Mutating a minibinder against an AP complex mu/sigma subunit domain

The target was an AP complex mu/sigma subunit domain-containing protein, or possibly one domain of it: MIHSLFLINCSGDIFLEKHWKSVVSQSVCDYFFEAQEKAADVENVPPVISTPHHYLISIYRDKLFFVSVIQTEVPPLFVIEFLHRVADTFQDYFGECTEAAIKDNVVIVYELLEEMLDNGFPLATESNILKELIKPPTILRSVVNSITGMKDENPARN

The starting design was a 64-residue minibinder: SELPVRKTAEVVVEEMGVSESDARRVVRDALREVERRRPNLSLEMLVQKVMRRANKFFLRRRNQ

The predicted pose of the binder on its target:
């Protein structure tokens, strides 16, 4: 079961945190930063870091660290696969998986994270079902315009 | 709130294939709950959260 997720840029800034249970202090990421300092290259950051009260399981992707916090034993490959699915979902929804894209769509990001781990299990991560629940930004804007009666700017639609 | 319940329910009817009366009731209930938990959302975010709750309700019944 995944307890929390932290998104960290290459400057060491935690720019997003999500807790599925109780809030975990950002200070847990100090163990990740310590491992990052010891690693000469991003490739050498250990994907699994044991701490006194947690496991930190992370991936490096699109110049971002996806750092998960685990309190109970979970097979690391399940967590790593989930983290990659999160990044893939952001790529699919926003066209890119960047800090700017995530920050520009933070409400949708939190909704995606909530839905992808219903009770700690990724039952609602299938793309077709996910999009029926949570609309990508361009689709959401189109729906909002339809609901509010705003005109479509592009009259050349067929 | 500023959410147009009827127009929102029309979209839910189109997406979920449910009756207008059912969609309107579920949208209204979802709106009440979303505003209780997250007051002062922008209209765009209110629409997203209300529709997520409504569509989830109907999807769960579809997959009995």
């Amino acid at each position: 079961m995944i307890h929390s997720l932290f998104l960290i840029n290459c400057s060491g800034d935690i720019f997003l945190e999500k807790h599925w249970k109780s809030v975990v202090s950002q200070s847990v990421c100090d163990y990740f930063f310590e491992a990052q300092e010891k690693a000469a290259d991003v490739e050498n950051v250990p994907p699994v870091i044991s701490t006194p009260h947690h496991y930190l399981i992370s991936i490096y992707r699109d110049k971002l660290f996806f750092v998960s916090v685990i309190q109970t034993e979970v097979p690391p490959l399940f967590v790593i696969e989930f983290l990659h699915r999160v990044a893939d979902t952001f790529q699919d929804y926003f066209g890119e998986c960047t800090e700017a894209a995530i920050k520009d769509n933070v409400v949708i990001v939190y909704e995606l994270l909530e839905e992808m781990l219903d009770n700690g299990f990724p039952l609602a991560t299938e793309s077709n079902i996910l999009k029926e629940l949570i609309k990508p930004p361009t689709i959401l804007r189109s729906v909002v315009n339809s609901i509010t009666g705003m005109k479509d700017e592009n009259p050349a639609r067929n | 709130s500023e959410l147009p319940v009827r127009k929102t329910a029309e979209v839910v009817v189109e997406e979920m294939g449910v009756s207008e009366s059912d969609a309107r009731r579920v949208v209204r209930d979802a709106l009440r709950e979303v505003e209780r938990r997250r007051p002062n959302l922008s209209l765009e975010m209110l629409v997203q959260k209300v529709m997520r709750r409504a569509n989830k309700f109907f999807l769960r019944r579809r997959n009995q």

The site on the target had an acidic helix face (Glu111, Glu114 and Glu115, beside Val107), a segment from Glu132 to Lys135 that ran into a loop, and a largely hydrophobic helical stretch from Ile139 to Met150. Every residue numbered above 100 here belongs to the target, and the lower numbers belong to the binder. All structures and effects on binding were computed rather than measured.

At the start, the binder's first helix laid Pro4, Lys7, Thr8 and Val11 against target Ile147, while its Glu15 paired with Lys135. Its third helix, from Glu44 to Leu59, reached across all three parts of the site. Each design was made from the best one so far, called the parent sequence.

The first design carried Q48Y and was predicted to bind far worse. Binder Gln48 had rested against target Ile134, Lys135 and Leu140 and hydrogen-bonded to the Lys135 backbone. The mutant could not be placed reliably on the target, so it is only an inference that a rigid aromatic ring was too bulky for this spot.

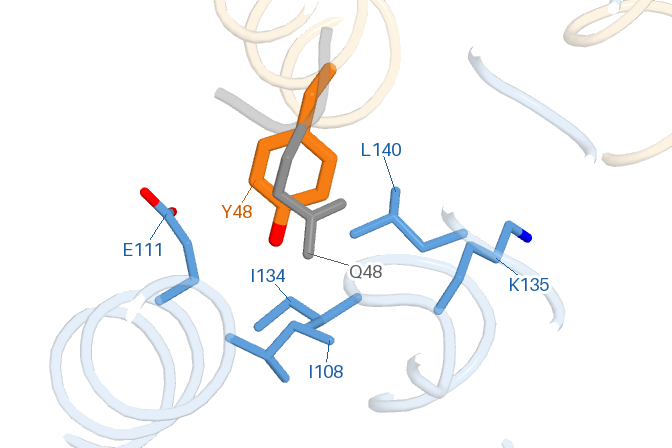
Q48Y is shown with the old side chain in gray, the new one in orange, and target Ile108, Glu111, Ile134, Lys135 and Leu140 in blue. Throughout, dashed lines are the polar contacts of just the one model drawn; a bond that most other predictions lack is treated as absent in the text.

With E15L+R52E, the modelled interaction got much weaker. Binder Glu15 had formed a salt bridge with target Lys135, and Arg52 had bridged to Glu114 and Glu115 while lying on Leu133 and Ile134. No dependable complex emerged. Removing one charge pair and turning the other attraction into repulsion could each have been costly, but their effects were not separated.

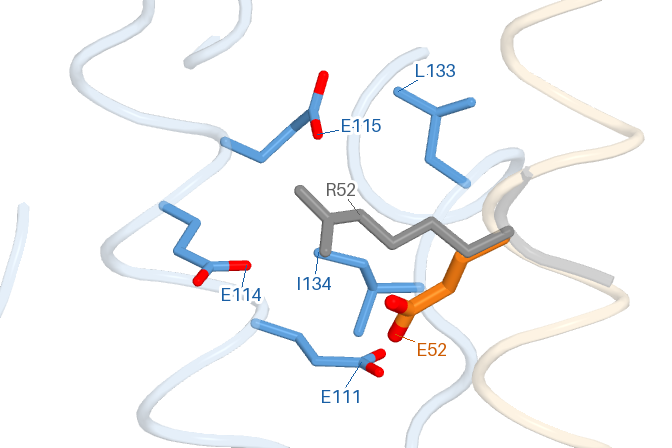
R52E is laid onto the parent's pose, among target Glu111, Glu114, Glu115, Leu133 and Ile134.

Q48R was predicted to diminish binding sharply. Arginine can donate hydrogen bonds, as Gln48 did near the target loop, yet the binder's position became uncertain. A longer, charged side chain may have fitted poorly beside target Lys135 and Leu140.

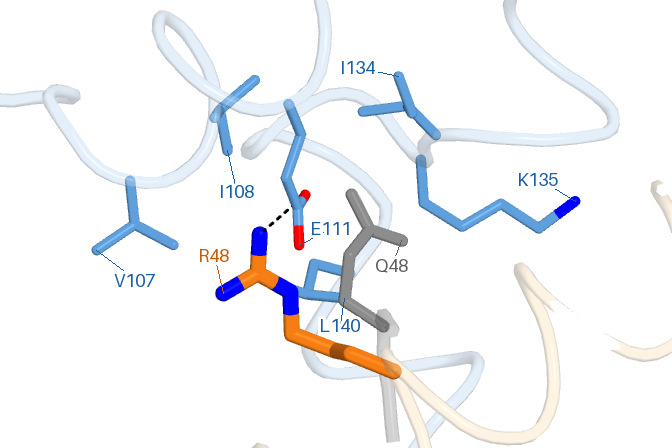
Q48R appears with target Val107, Ile108, Glu111, Ile134, Lys135 and Leu140.

The pair E15Q+K56H was far inferior by the score. In the parent sequence, Glu15 and Lys56 made salt bridges with target Lys135 and Glu115, respectively. Glutamine is neutral and histidine is short and mostly uncharged, so both bridges were probably compromised, though there was no trustworthy structure to confirm it.

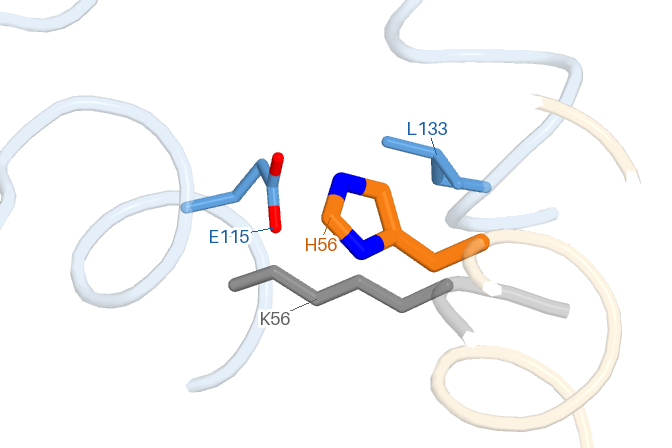
K56H is drawn beside target Glu115 and Leu133.

V11L+R38E was expected to hurt binding badly. Binder Val11 had sat against target Val143 and Ile147, whereas Leu11 only grazed Val143. Binder Thr8 also lost Ile147, although Leu43 gained Val144. The larger leucine may have nudged the first helix away. Position 38, in a binder loop, had no lasting target contact in either form, but its charge reversal could also have contributed.

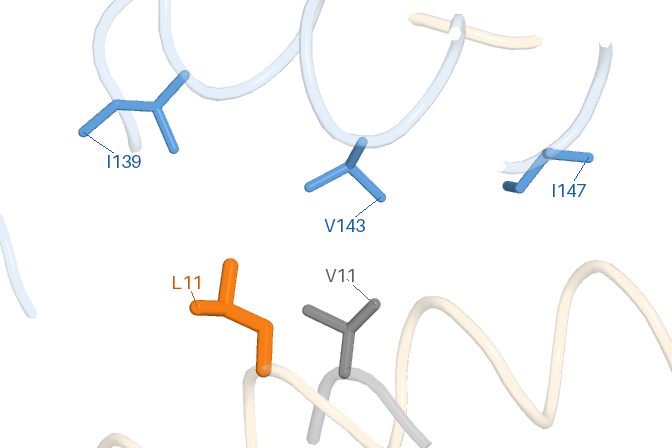
V11L is shown near target Ile139, Val143 and Ile147.

The K7I design was predicted to bind much worse. Lys7, in the binder's first helix, had leaned on target Ile147, and the mutant gave no convincing bound arrangement. Lysine offers a long, flexible hydrocarbon stem, and a short, branched isoleucine may have lacked the reach or charge needed here.

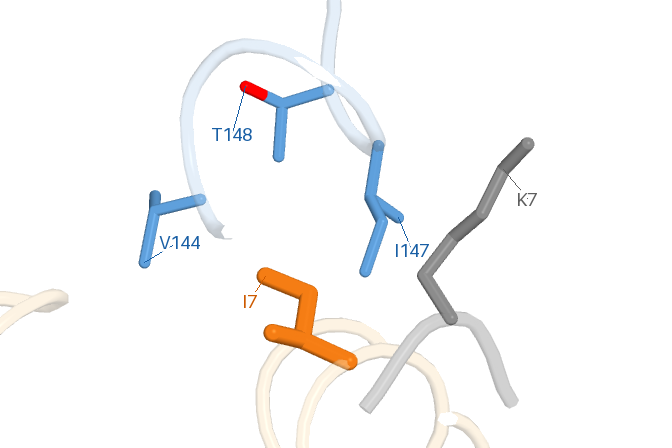
K7I appears alongside target Val144, Ile147 and Thr148.

M51R+R52F greatly weakened the modelled interaction. Binder Met51 had lain against target Lys135, where arginine would bring like charges together, and phenylalanine could not reproduce the salt bridges from Arg52 to Glu114 and Glu115. Either explanation was plausible, as the new contacts could not be established.

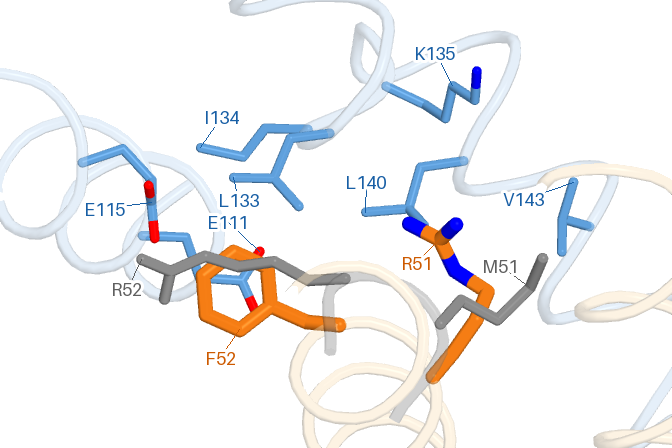
M51R+R52F is drawn with target Glu111, Glu115, Leu133, Ile134, Lys135, Leu140 and Val143.

Q48M left predicted binding about the same. Methionine gave up the hydrogen bond to the target Lys135 backbone and settled against Val107, Glu111 and Leu140. Binder Arg52 gained a salt bridge to Glu111, while Glu44 lost Leu140 and Met51 lost Lys135. Gains and losses apparently cancelled, and the starting design remained the parent sequence.

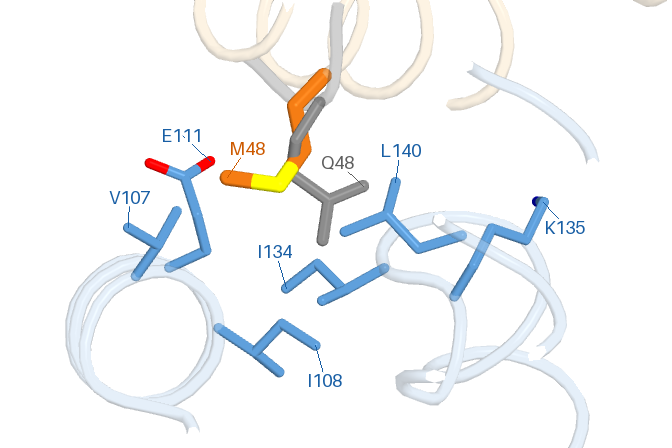
Q48M is shown among target Val107, Ile108, Glu111, Ile134, Lys135 and Leu140.

P4L+F57Y was predicted to boost binding. Leu4 touched target Ile147 as proline had, but its neighbours rearranged: binder Leu3 gained Ile147, Lys7 gained Ser146 and Val11 gained Ile139. Thr8 and Val11 let go of Ile147, and Gln48 of Ile134. Replacing proline may have let the first helix seat itself differently. Position 57 made no persistent target contact before or after, but neither mutation was tested alone. Both entered the parent sequence.

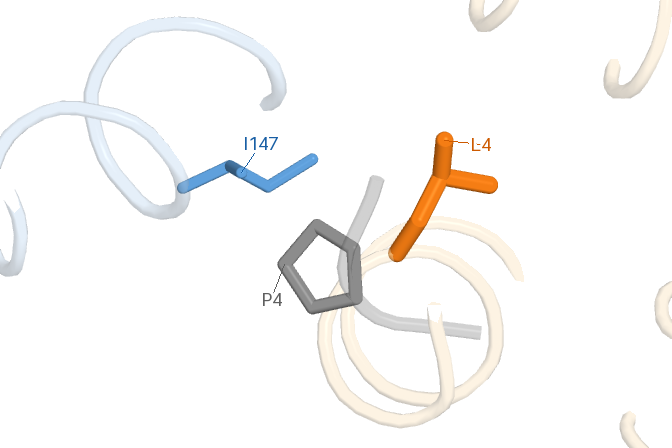
P4L is drawn next to target Ile147.

With N55L, the modelled interaction got stronger. Asn55, in the binder's third helix, had hydrogen-bonded to the backbone of target Glu132 and Leu133. Leucine gave up those bonds, kept contact with Leu133 and reached Lys135, while binder Arg52 came to rest on Glu111. Nonpolar contact with the target's leucine and lysine stem seemed a useful trade in this background, and the mutation was kept.

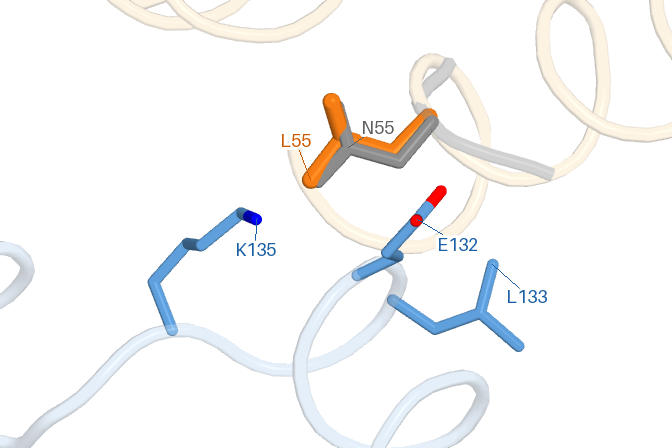
N55L appears with target Glu132, Leu133 and Lys135.

Q48M, made on this updated parent sequence, was far inferior by the score. By now binder Gln48 already lay against target Val107, Glu111 and Leu140. Methionine added Ile108 and Ile134, but binder Arg52 shifted its packing from Glu111 and Ile134 to Glu115. Disturbing that arginine may have outweighed the added contacts, which would explain how a formerly neutral mutation became costly.

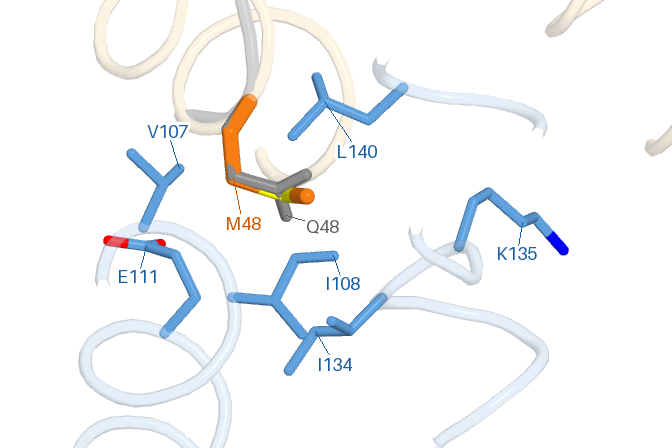
Q48M is seen against target Val107, Ile108, Glu111, Ile134, Lys135 and Leu140.

K56R was expected to help binding, and it joined the parent sequence. Arg56 preserved the lysine's salt bridge to target Glu115 and its contact with Leu133, and binder Arg52 now touched Leu133 as well. Arginine's broad, flat charged group can pair closely with a carboxylate, which may have improved the geometry of an existing interaction.

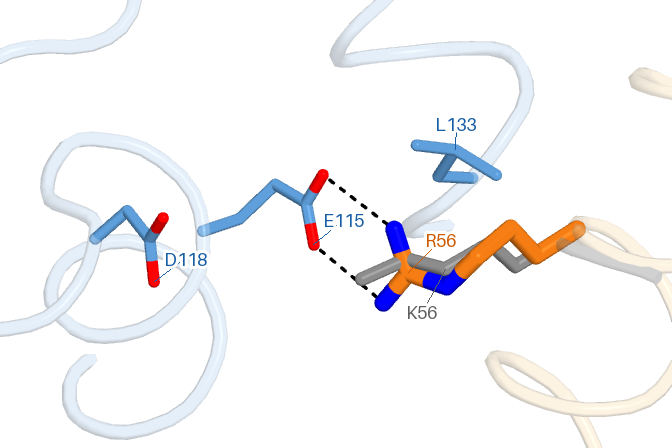
K56R is shown with target Glu115, Asp118 and Leu133.

The L3Y+E44L design was predicted to bind far worse. Binder Leu3 had nestled against target Ile147 and Met150, and Glu44 against Val107, Leu140 and Val144. Those surroundings might seem to invite leucine at position 44, but the double mutant could not be positioned with confidence. The contacts did not reveal which mutation was responsible.

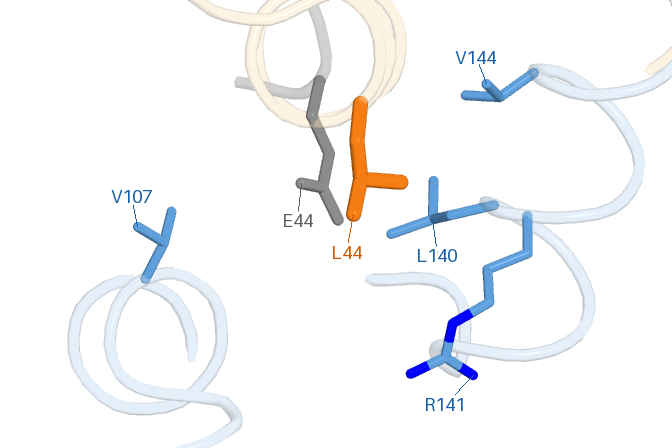
E44L is drawn among target Val107, Leu140, Arg141 and Val144.

K7D was predicted to diminish binding greatly. Binder Lys7 had stretched along target Ser146, Ile147 and Met150. Aspartate retained Ile147 and hydrogen-bonded to Ser146 but no longer reached Met150, and a new hydrogen bond from binder Arg52 to the Glu111 backbone did not compensate. Together with K7I, this suggested that length, positive charge or both mattered here.

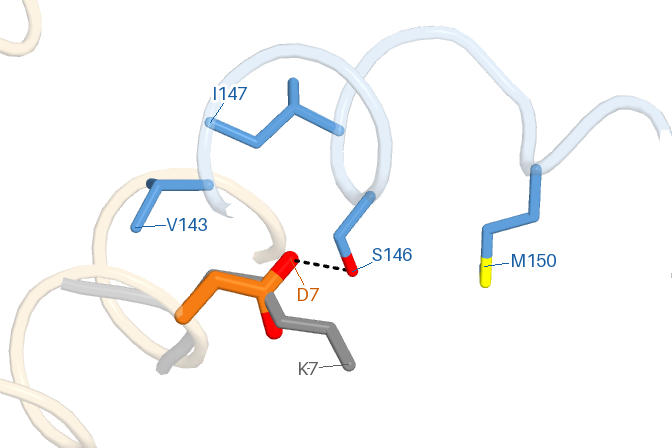
K7D appears beside target Val143, Ser146, Ile147 and Met150.

When Q48M was made in the parent sequence containing Arg56, the modelled interaction got much weaker. Methionine again added target Ile108 and Ile134, and binder Arg52 again stopped packing against Glu111, which Lys49 now lay against instead. The repeat supported the idea that position 48 influenced how Arg52 sat.

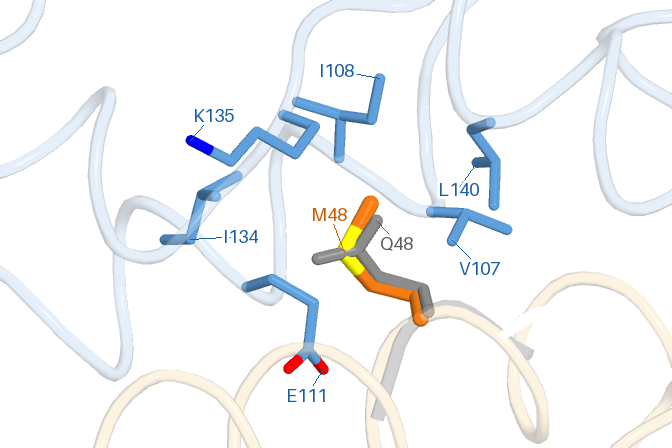
Q48M is displayed with target Val107, Ile108, Glu111, Ile134, Lys135 and Leu140.

The reversion L55N was about equal by the score, so Leu55 stayed. Asparagine recovered its hydrogen bonds to the backbone of target Glu132 and Leu133. Binder Val11 moved from Ile139 to Val143, Met51 moved from Lys135 to Leu140, and Arg52 lost Leu133. With Arg56 present, leucine's earlier advantage was no longer evident, for reasons the contacts did not settle.

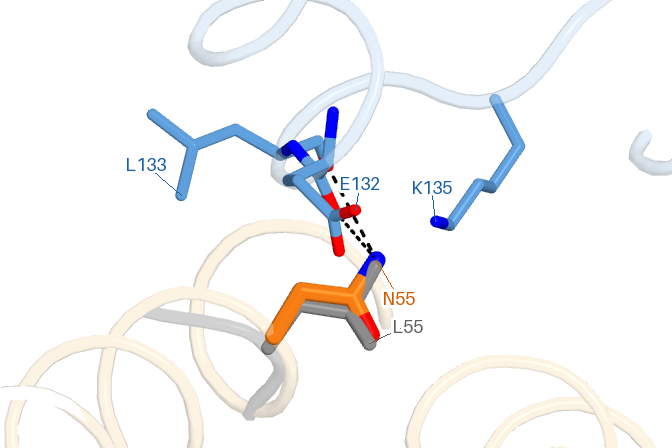
L55N is shown near target Glu132, Leu133 and Lys135.

The best design overall carried P4L+N55L+K56R+F57Y, had a confidently modelled interface and was predicted to bind far better than the start: SELLVRKTAEVVVEEMGVSESDARRVVRDALREVERRRPNLSLEMLVQKVMRRALRYFLRRRNQ

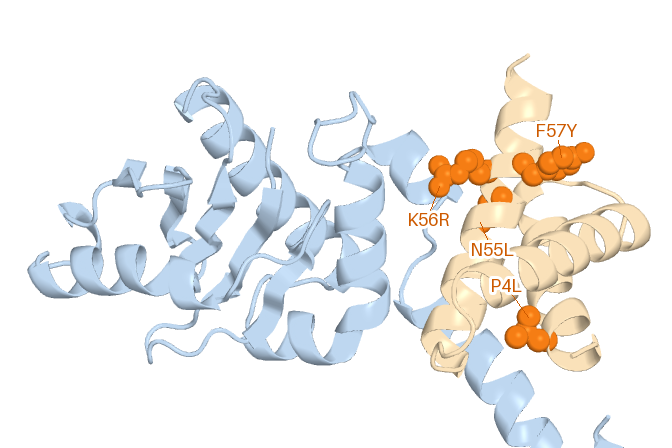
The whole final complex is shown with the target in pale blue, the binder in pale orange and the side chains changed from the start as orange spheres.

Taken together, the predictions favored a third helix that presented long, positive side chains to the target's acidic face. Binder Lys49, Arg52 and Arg56 met Glu111, Glu114 and Glu115, and the arginines also covered Leu133. Binder Glu15 supplied the opposite charge for target Lys135. Designs that removed or reversed the charge at 15, 52 or 56 were all predicted to bind far worse, though each carried two mutations.

Along the target's hydrophobic stretch, the favored binder placed Leu3, Leu4 and a long Lys7 around Ile147, with Val11, Leu43, Glu44 and Val47 covering the rest of the patch. Leu4 was only ever tested together with Tyr57. Met51, Leu55 and Leu59 covered the target segment from Glu132 to Lys135, although asparagine served about as well at 55 in the final background.

The predictions favored glutamine at binder position 48, and argued against tyrosine, arginine and, in the improved designs, methionine there. They also argued against shortening Lys7 to isoleucine or aspartate, and against the pairs V11L+R38E and L3Y+E44L. Added bulk or hydrophobic contact was not enough by itself: the predicted gains came from designs that kept the charge pairs intact and adjusted the packing around them.